The target is a thiamin pyrophosphokinase thiamin-binding domain-containing protein from a Chloroflexota bacterium.

Target sequence, possibly a single domain: MLLLAEGPRVSAVRGGTTMRVIRDGERIALEGETGDLVSLVPLGGDAEGVRTDGLRYALRDETLRFARARGVSNEIVERPAAVGLTRGALLVVTSRRRGI

Starting nanobody, numbered sequentially along the chain: QVQLQESGGGLVQPGGSLRLSCTASESLESIINMGWYRQISGKERELVARILISSGKTDYSDSVKGRFTITRDNTKNTVYLQMNSLKRGDTAVYYCNAWKLVGELVDDIWGQGTQVTVSS

Computed backbone of the complex, before any changes:
């Protein structure tokens, strides 16, 4: 749970969950499949200029406010999916959508 | 290195139409999305329209919905922006933009921009 406190580009996989940190001007393709859940969590301040593609709720260079602290829930609906930001730090959590 | 070549800008009267083109220097196979941003003088660059290359799904800013249409031609590595019912407020430099997948990273690629002027 706390094992993800290491430096940038931290990746962890646990039970179908992947976590990545991106910072100022970075952009990544999301790992995961259509239907997987994606959470975007500002770290240490607001995340500015957040832009996504391939997710159910598109973000168009928007600010995700740190004061809300909960992150923004989303879902991969097309591949390839991607996320980036212009300023700040963003934790990107991708979770497999488990069947029953 | 992907290059984006814009064309089709110019001067037009209010109510007129223009069509912008943006051609990539290589196949769109690794391109996630392409589209258009504009910079109105004194303002920050803003989204106009985008198209997801794989599905053709489009996204428009509210200010251009119903007036502008983005389309793609994958065989020509080109996207088009049809701009109808142009208004003076549409005057801007229009920039083609693409996100290209490179391994697990995404490159942000911009054209040089083309001026669109709507004058009364």
């Amino acid at each position: 749970m706390l094992l993800l406190a290491e430096g940038p580009r931290v990746s962890a996989v646990r039970g179908g969950t992947t976590m990545r940190v991106i910072r100022d001007g970075e952009r990544i393709a999301l790992e995961g499949e259509t239907g997987d859940l994606v959470s975007l969590v500002p770290l240490g301040g607001d995340a500015e200029g957040v832009r996504t593609d391939g997710l159910r709720y598109a973000l168009r260079d928007e600010t995700l406010r740190f004061a809300r602290a909960r992150g923004v829930s989303n879902e991969i609906v097309e591949r390839p999916a991607a996320v980036g930001l212009t300023r700040g730090a963003l934790l990107v959590v991708t979770s497999r959508r488990r069947g029953i | 290195q992907v290059q984006l070549q814009e064309s089709g800008g110019g001067l037009v009267q209010p109510g007129g139409s223009l069509r912008l083109s943006c051609t990539a220097s290589e196949s769109l196979e690794s391109i996630i999305n392409m589209g258009w941003y504009r910079q109105i003088s004194g303002k920050e660059r803003e989204l106009v329209a985008r198209i997801l290359i794989s599905s053709g799904k489009t996204d428009y800013s509210d200010s251009v919905k119903g007036r502008f249409t983005i389309t793609r031609d994958n065989t020509k590595n080109t996207v088009y922006l049809q701009m109808n019912s142009l208004k003076r407020g549409d005057t801007a430099v229009y920039y083609c933009n693409a996100w290209k997948l490179v391994g697990e990273l995404v490159d942000d690629i911009w054209g040089q921009g083309t001026q669109v002027t709507v004058s009364s």

Every structure and effect on binding described here comes from computation, not experiment.

## Variant 1: S55K and L105F

S55K with L105F leaves predicted binding about where it was. The binder's Ser55, in CDR2, hydrogen-bonds to target Glu78, whereas lysine only grazes it. In CDR3, Phe105 rests against target Ile28, which leucine hardly reaches. The changes may both be minor or may offset each other, and the starting design remains the parent sequence.

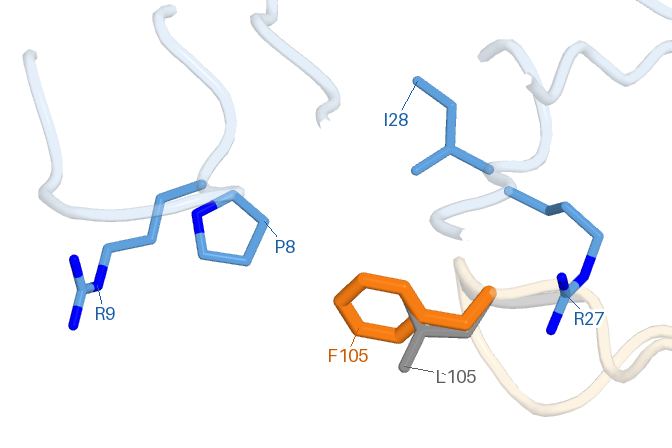
L105F, with the old side chain in gray, the new one in orange, and target Pro8, Arg9, Arg27 and Ile28 in blue. In every panel, a dashed line is a polar contact in that particular model; the discussion ignores those that don't recur across predictions.

## Variant 2: L52T

Upon L52T, the complex is predicted to form more readily. Leu52 in CDR2 lies against the target's acidic Asp53 and Glu78. Threonine instead hydrogen-bonds to Asp53, although the binder's Arg50 loses its salt bridge to that residue. A polar side chain seems to suit this patch better than a hydrocarbon, and L52T enters the parent sequence.

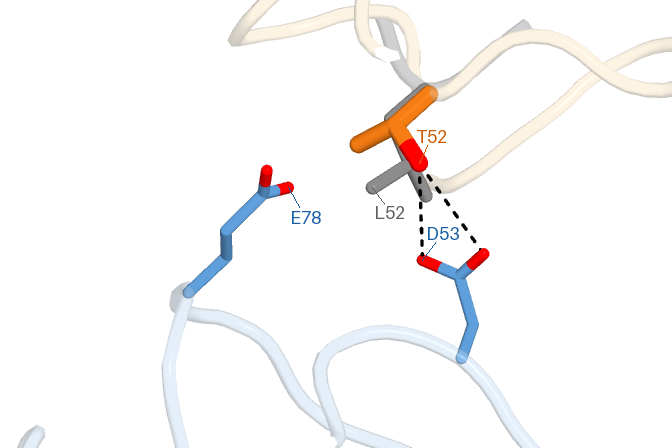
L52T beside target Asp53 and Glu78.

## Variant 3: W99D

Against the target, the W99D form is expected to perform far worse than the parent sequence. Trp99 in CDR3 nestles against target Arg27, Arg51, Ala82 and Val83. With aspartate, no reliable binding arrangement emerges. A negative charge near the arginines apparently cannot replace the broad aromatic surface, so Trp99 stays.

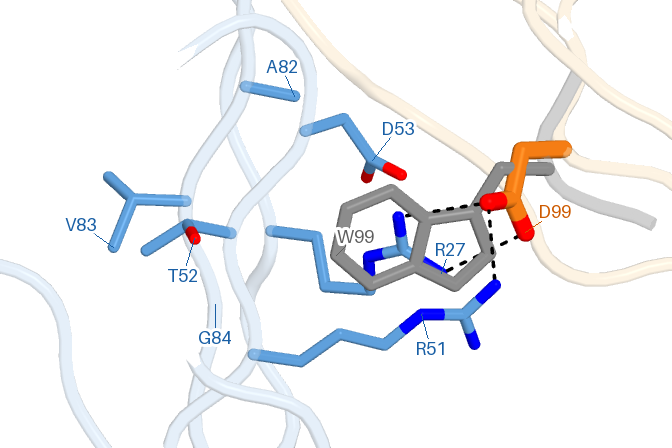
W99D among target residues including Arg27, Arg51, Ala82 and Val83.

## Variant 4: I32N and W99Q

The computed effect of I32N with W99Q is much weaker binding. In the parent sequence, Ile32 of CDR1 touches target Asp53 and Pro80, while Trp99 covers the neighboring strands. The variant cannot be placed with confidence and is dropped. Losing tryptophan could be enough to explain this, leaving the effect of I32N unknown.

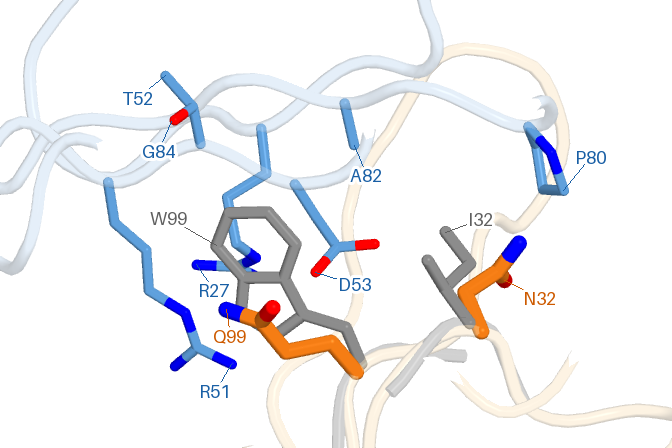
W99Q and I32N laid onto the parent's pose, near target Arg27, Arg51, Asp53, Pro80 and Ala82.

## Variant 5: T52R and E104R

With T52R and E104R, predicted binding moves upward. Where the binder's Thr52 offers a hydrogen bond to target Asp53, the longer, positive arginine forms salt bridges with Asp53 and Glu78. It also lies along Glu78 and hydrogen-bonds to the target backbone at Arg79 and Pro80.

In CDR3, E104R trades a salt bridge with target Arg20 for one with Glu31. Each side chain has a like charge nearby, and the backbone hydrogen bond to target Ala29 persists. The contacts suggest a larger gain at position 52, but the substitutions are not tested separately. Both join the parent sequence.

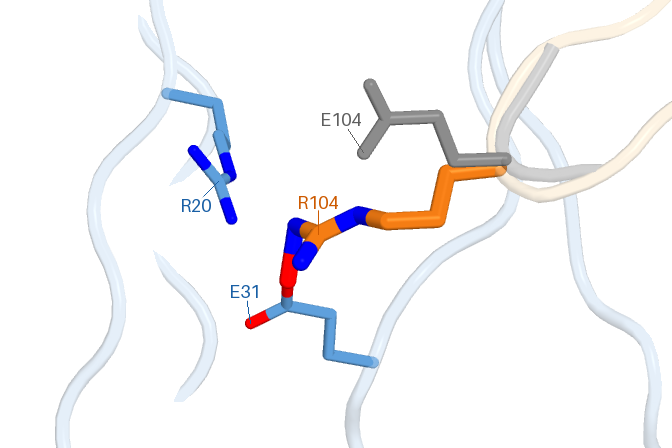
E104R with target Arg20 and Glu31.

## Variant 6: R52Y

After R52Y, the modelled complex forms far less readily. Tyrosine spreads over target Asp53, Gly54 and Glu78 through Pro80, and hydrogen-bonds to the Pro80 backbone. However, the arginine's salt bridges vanish, and binder Ile32 loses touch with Asp53. Broad contact seems a poor replacement for complementary charge here, and Arg52 is kept.

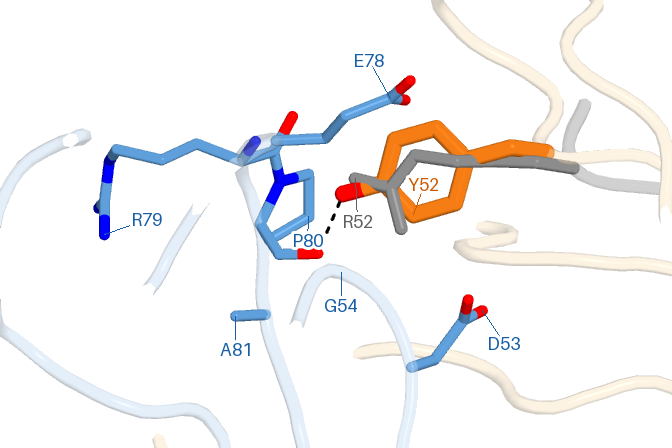
R52Y among target Asp53, Gly54 and Glu78 through Ala81.

## Variant 7: R52N and V106L

The form carrying R52N and V106L is predicted to fall far short of the parent sequence. The short, neutral Asn52 scarcely reaches the acidic patch, while Leu106 preserves valine's contacts with target Arg27 and Ile28. Binder Lys57 settles against target Glu78, but binder Ile32, Tyr60 and Leu101 lose contacts. Removing Arg52 is the more plausible cause, though leucine may contribute. Neither substitution is retained.

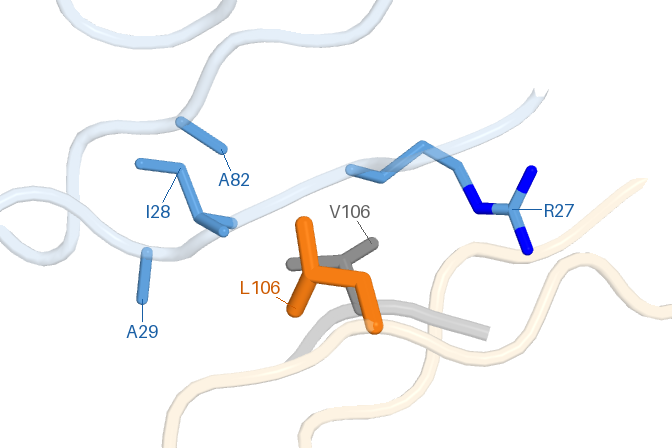
V106L near target Arg27, Ile28, Ala29 and Ala82.

## Variant 8: R104S

R104S is expected to make binding neither stronger nor weaker. Serine gives up the salt bridge to target Glu31, removes the like charge beside Arg20, and keeps the backbone bond to Ala29. Arginine's attraction and repulsion may roughly cancel. The parent sequence is unchanged.

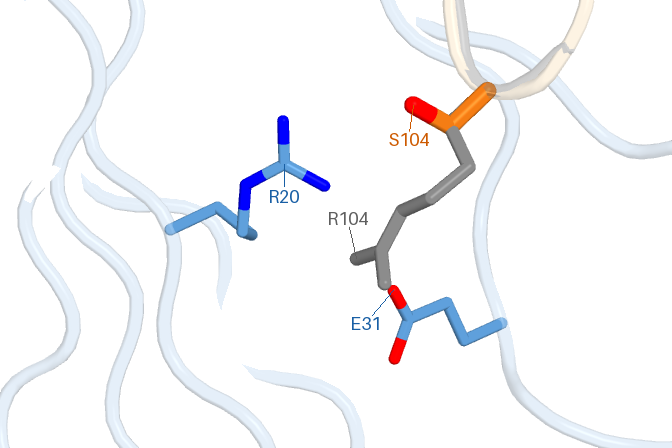
R104S with target Arg20 and Glu31.

## Variant 9: N33D and R104S

For N33D with R104S, predicted binding stays level. Asn33 in CDR1 hydrogen-bonds to target Arg51 and Asp53. Aspartate gains a salt bridge to Arg51 but sits against the negative Asp53, probably an even trade, and binder Tyr37 no longer leans on Arg51. Ser104 behaves as before, and neither substitution is adopted.

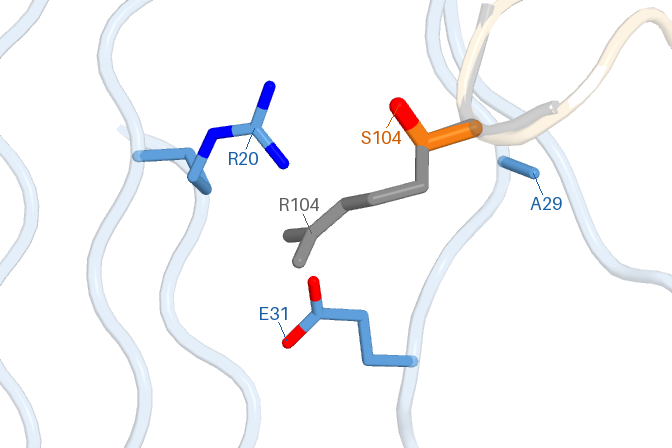
R104S near target Arg20, Ala29 and Glu31.

## Variant 10: R104P

Upon R104P, the complex is predicted to form about as readily. The charge interactions with target Arg20 and Glu31 disappear, yet the backbone bond to Ala29 survives. Proline has no amide hydrogen, so the binder presumably supplies its carbonyl oxygen to this bond. The parent sequence keeps Arg104.

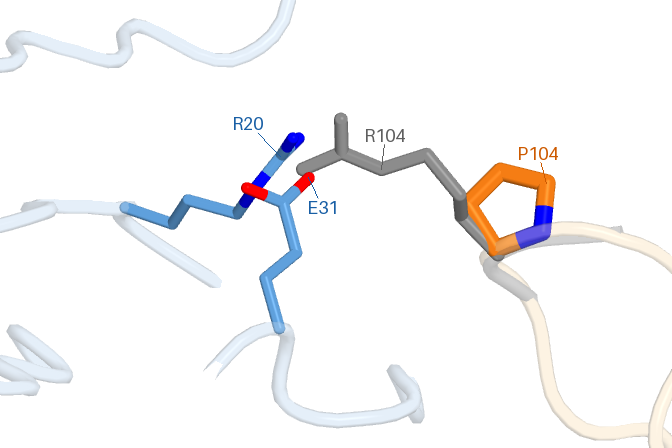
R104P beside target Arg20 and Glu31.

## Variant 11: V106G

In the model, the V106G form performs far worse than the parent sequence. Val106 in CDR3 hydrogen-bonds through its backbone to target Arg27 and fits against Arg27 and Ile28. Glycine keeps only the backbone-to-backbone bond.

Elsewhere, binder Asn33 loses its hydrogen bond to target Arg51, and binder Tyr37 leaves target Asp61 for the Arg60 backbone. New salt bridges from binder Asp108 to Arg27 and Arg51 do not compensate. Valine, which stays, may both fill space and steady the wider interface.

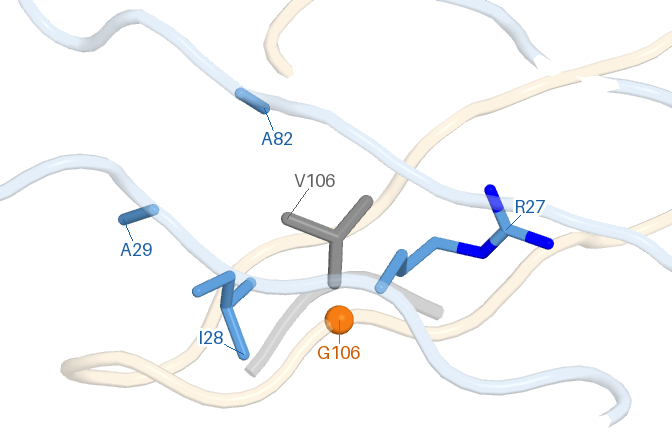
V106G with target Arg27, Ile28, Ala29 and Ala82.

## Variant 12: R50A and D59E

The expected effect of R50A with D59E is little change in binding. In CDR2, Ala50 sheds both a hydrogen bond to the backbone of target Thr52 and a like charge near Arg51. Glu59 maintains aspartate's salt bridge to target Arg60. Binder Tyr37 loses its Asp61 contacts and its packing against Arg51, so these appear dispensable in this setting. The parent sequence stands.

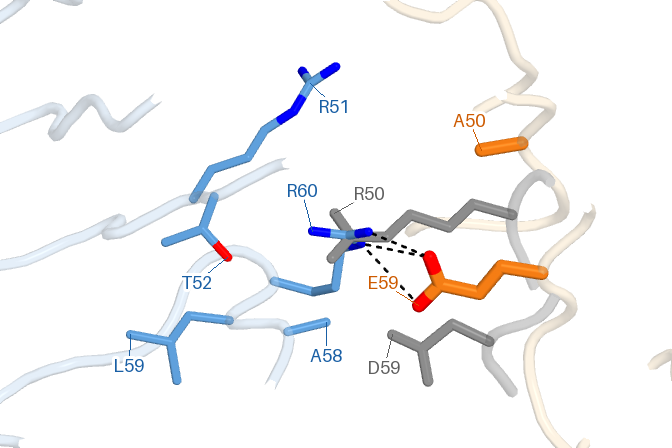
D59E and R50A near target Arg51, Thr52, Ala58, Leu59 and Arg60.

## Variant 13: R104I and D108L

R104I with D108L sends predicted binding sharply downward. Ile104 lies against target Arg20 and Glu31 without a salt bridge and keeps the Ala29 bond. Leu108 touches target Arg27, as aspartate does. Farther away, binder Asn33 and Tyr37 lose their hydrogen bonds to target Arg51 and Asp61, respectively.

Given the tolerance of position 104 so far, removing Asp108's negative charge near the target's arginines is the likelier cause, but it is not isolated. Both substitutions are discarded.

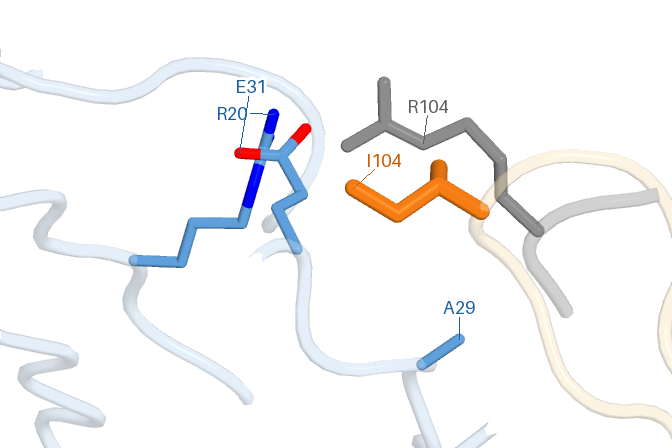
R104I with target Arg20, Ala29 and Glu31.

## Variant 14: L105S

With L105S, the modelled complex forms as readily as before. Leu105 in CDR3 only brushes target Arg27 and Ile28, and serine only brushes Arg27. This side chain seems to contribute little, even though its neighbors bond to the target strand. The parent sequence carries on unchanged.

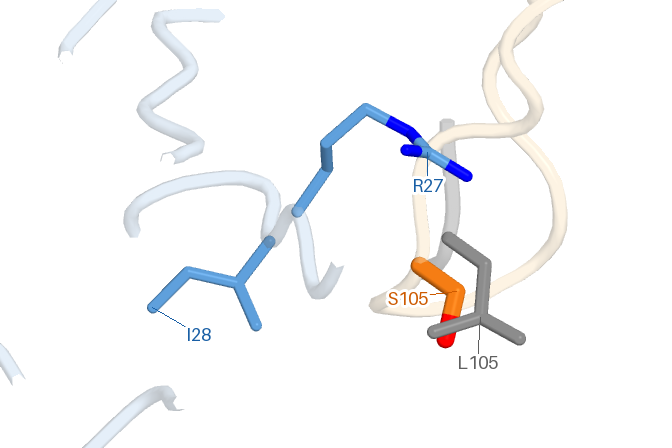
L105S beside target Arg27 and Ile28.

## Variant 15: K57G and V106Q

The K57G and V106Q form is predicted to do much worse than the parent sequence. Gly57 in CDR2 loses only a glancing contact with target Glu78. Gln106 still pairs with the backbone of target Arg27, touches Arg27 and Ile28, and adds a hydrogen bond to the Ile28 backbone.

As with V106G, binder Asn33 and Tyr37 lose bonds to target Arg51 and Asp61, while binder Asp108 gains a salt bridge to Arg51. The resemblance suggests that replacing valine shifts the interface, though glycine could also loosen CDR2. Neither is kept.

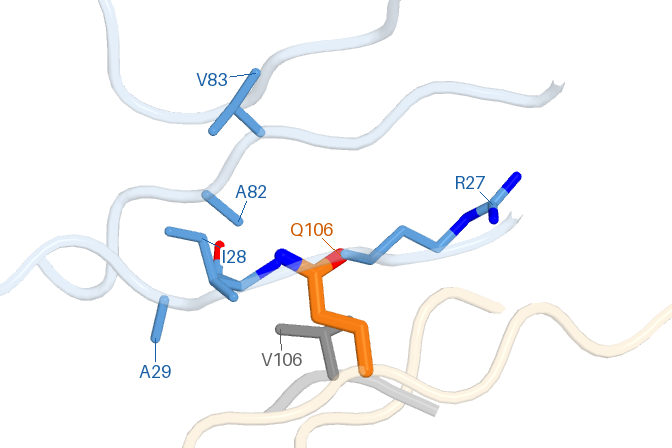
V106Q among target Arg27, Ile28, Ala29, Ala82 and Val83.

## Variant 16: D59E and V106Q

D59E with V106Q is computed to weaken binding greatly. No dependable pose is found, so the fate of the parent's contacts with target Arg60, Arg27 and Ile28 is unknown. Because D59E is tolerated alongside R50A, suspicion falls on exchanging compact valine for long, polar glutamine. The variant is set aside.

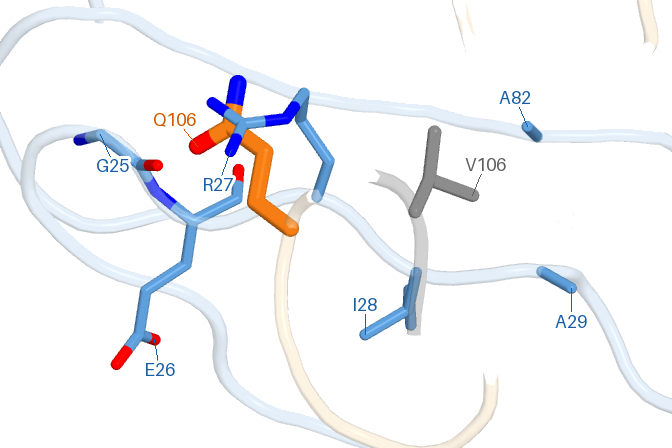
V106Q laid onto the parent's pose, near target Gly25 through Ala29 and Ala82.

## Variant 17: R104T

R104T moves predicted binding in neither direction. Like serine and proline, threonine forfeits the salt bridge to target Glu31 while preserving the bond to Ala29. The backbone again seems to matter more than the side chain, and Arg104 remains.

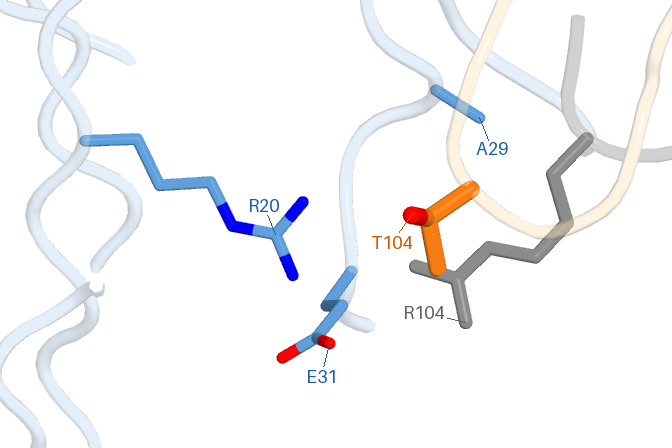
R104T with target Arg20, Ala29 and Glu31.

## Variant 18: I32K and N33W

Upon I32K and N33W, the complex is expected to form far less readily. The parent's Ile32 sits against target Asp53 and Pro80, and its Asn33 links target Arg51 and Asp53. The variant has no trustworthy pose to explain the loss. Tryptophan may crowd the polar site, or lysine may fit poorly against proline. Neither is carried forward.

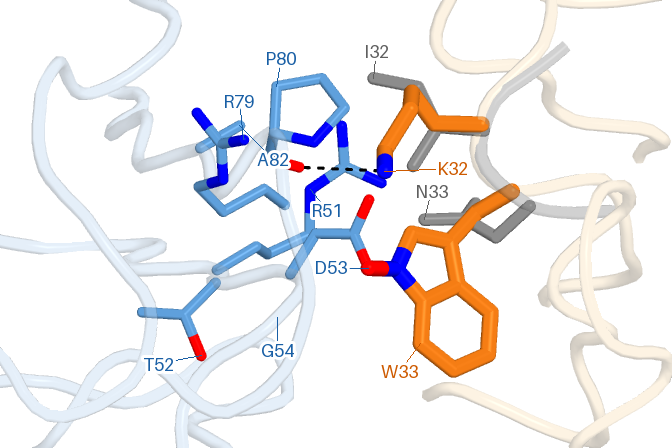
I32K and N33W near target Arg51 through Gly54, Arg79, Pro80 and Ala82.

## Variant 19: N33D and R104T

The N33D and R104T form is predicted to perform on a par with the parent sequence. Binder Asp33 again exchanges hydrogen bonds for attraction to target Arg51 and repulsion from Asp53, while Thr104 retains the backbone bond to target Ala29. The charge effects appear to balance, and the parent sequence is retained.

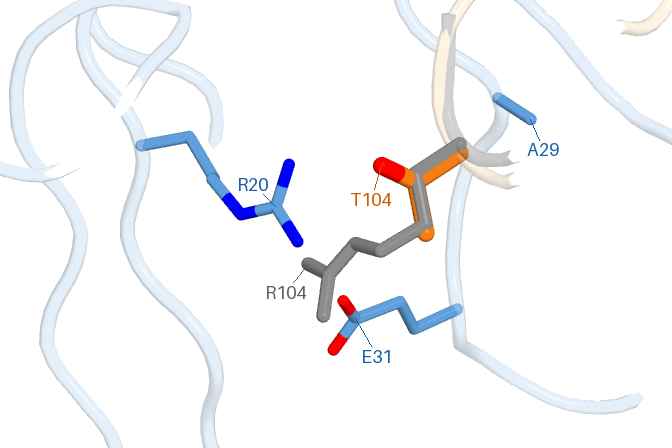
R104T beside target Arg20, Ala29 and Glu31.

## The resulting design

The best design is variant 5, which differs from the start by L52R and E104R. Its predicted binding is far better than the starting nanobody's, and its interface is modelled with confidence.

Final sequence: QVQLQESGGGLVQPGGSLRLSCTASESLESIINMGWYRQISGKERELVARIRISSGKTDYSDSVKGRFTITRDNTKNTVYLQMNSLKRGDTAVYYCNAWKLVGRLVDDIWGQGTQVTVSS

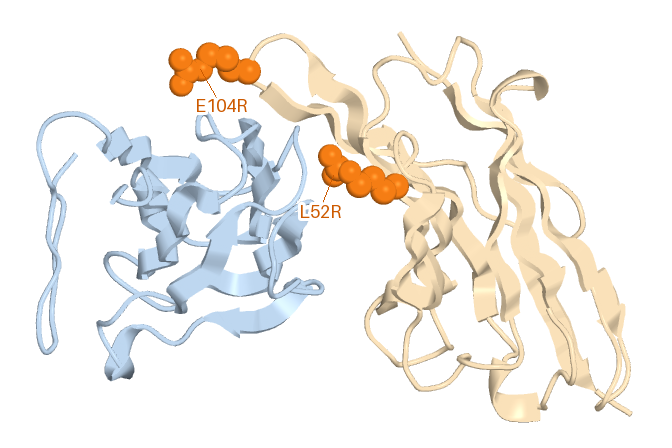
The final complex, with the target in pale blue, the binder in pale orange, and side chains that differ from the start as orange spheres.

## What this target wants

The predictions favor a long, positive side chain at binder position 52, where arginine reaches target Asp53, Glu78 and the adjoining loop backbone. In CDR3, they favor the large aromatic Trp99 against target Arg27, Arg51, Ala82 and Val83, and the compact, hydrophobic Val106 against target Arg27 and Ile28. On evidence from paired substitutions only, they also favor keeping the binder's Ile32 and Asp108, asparagine or aspartate at 33, and an acidic residue at 59 opposite target Arg60.

Binder position 104 accepts arginine, serine, threonine or proline, all preserving the backbone bond to target Ala29, and position 105 also appears permissive. The predictions argue against trading Arg52 for a neutral residue, replacing Trp99 with a smaller polar one, or putting glycine at 106. Less certainly, they also disfavor longer side chains at 106 and bulk at 33.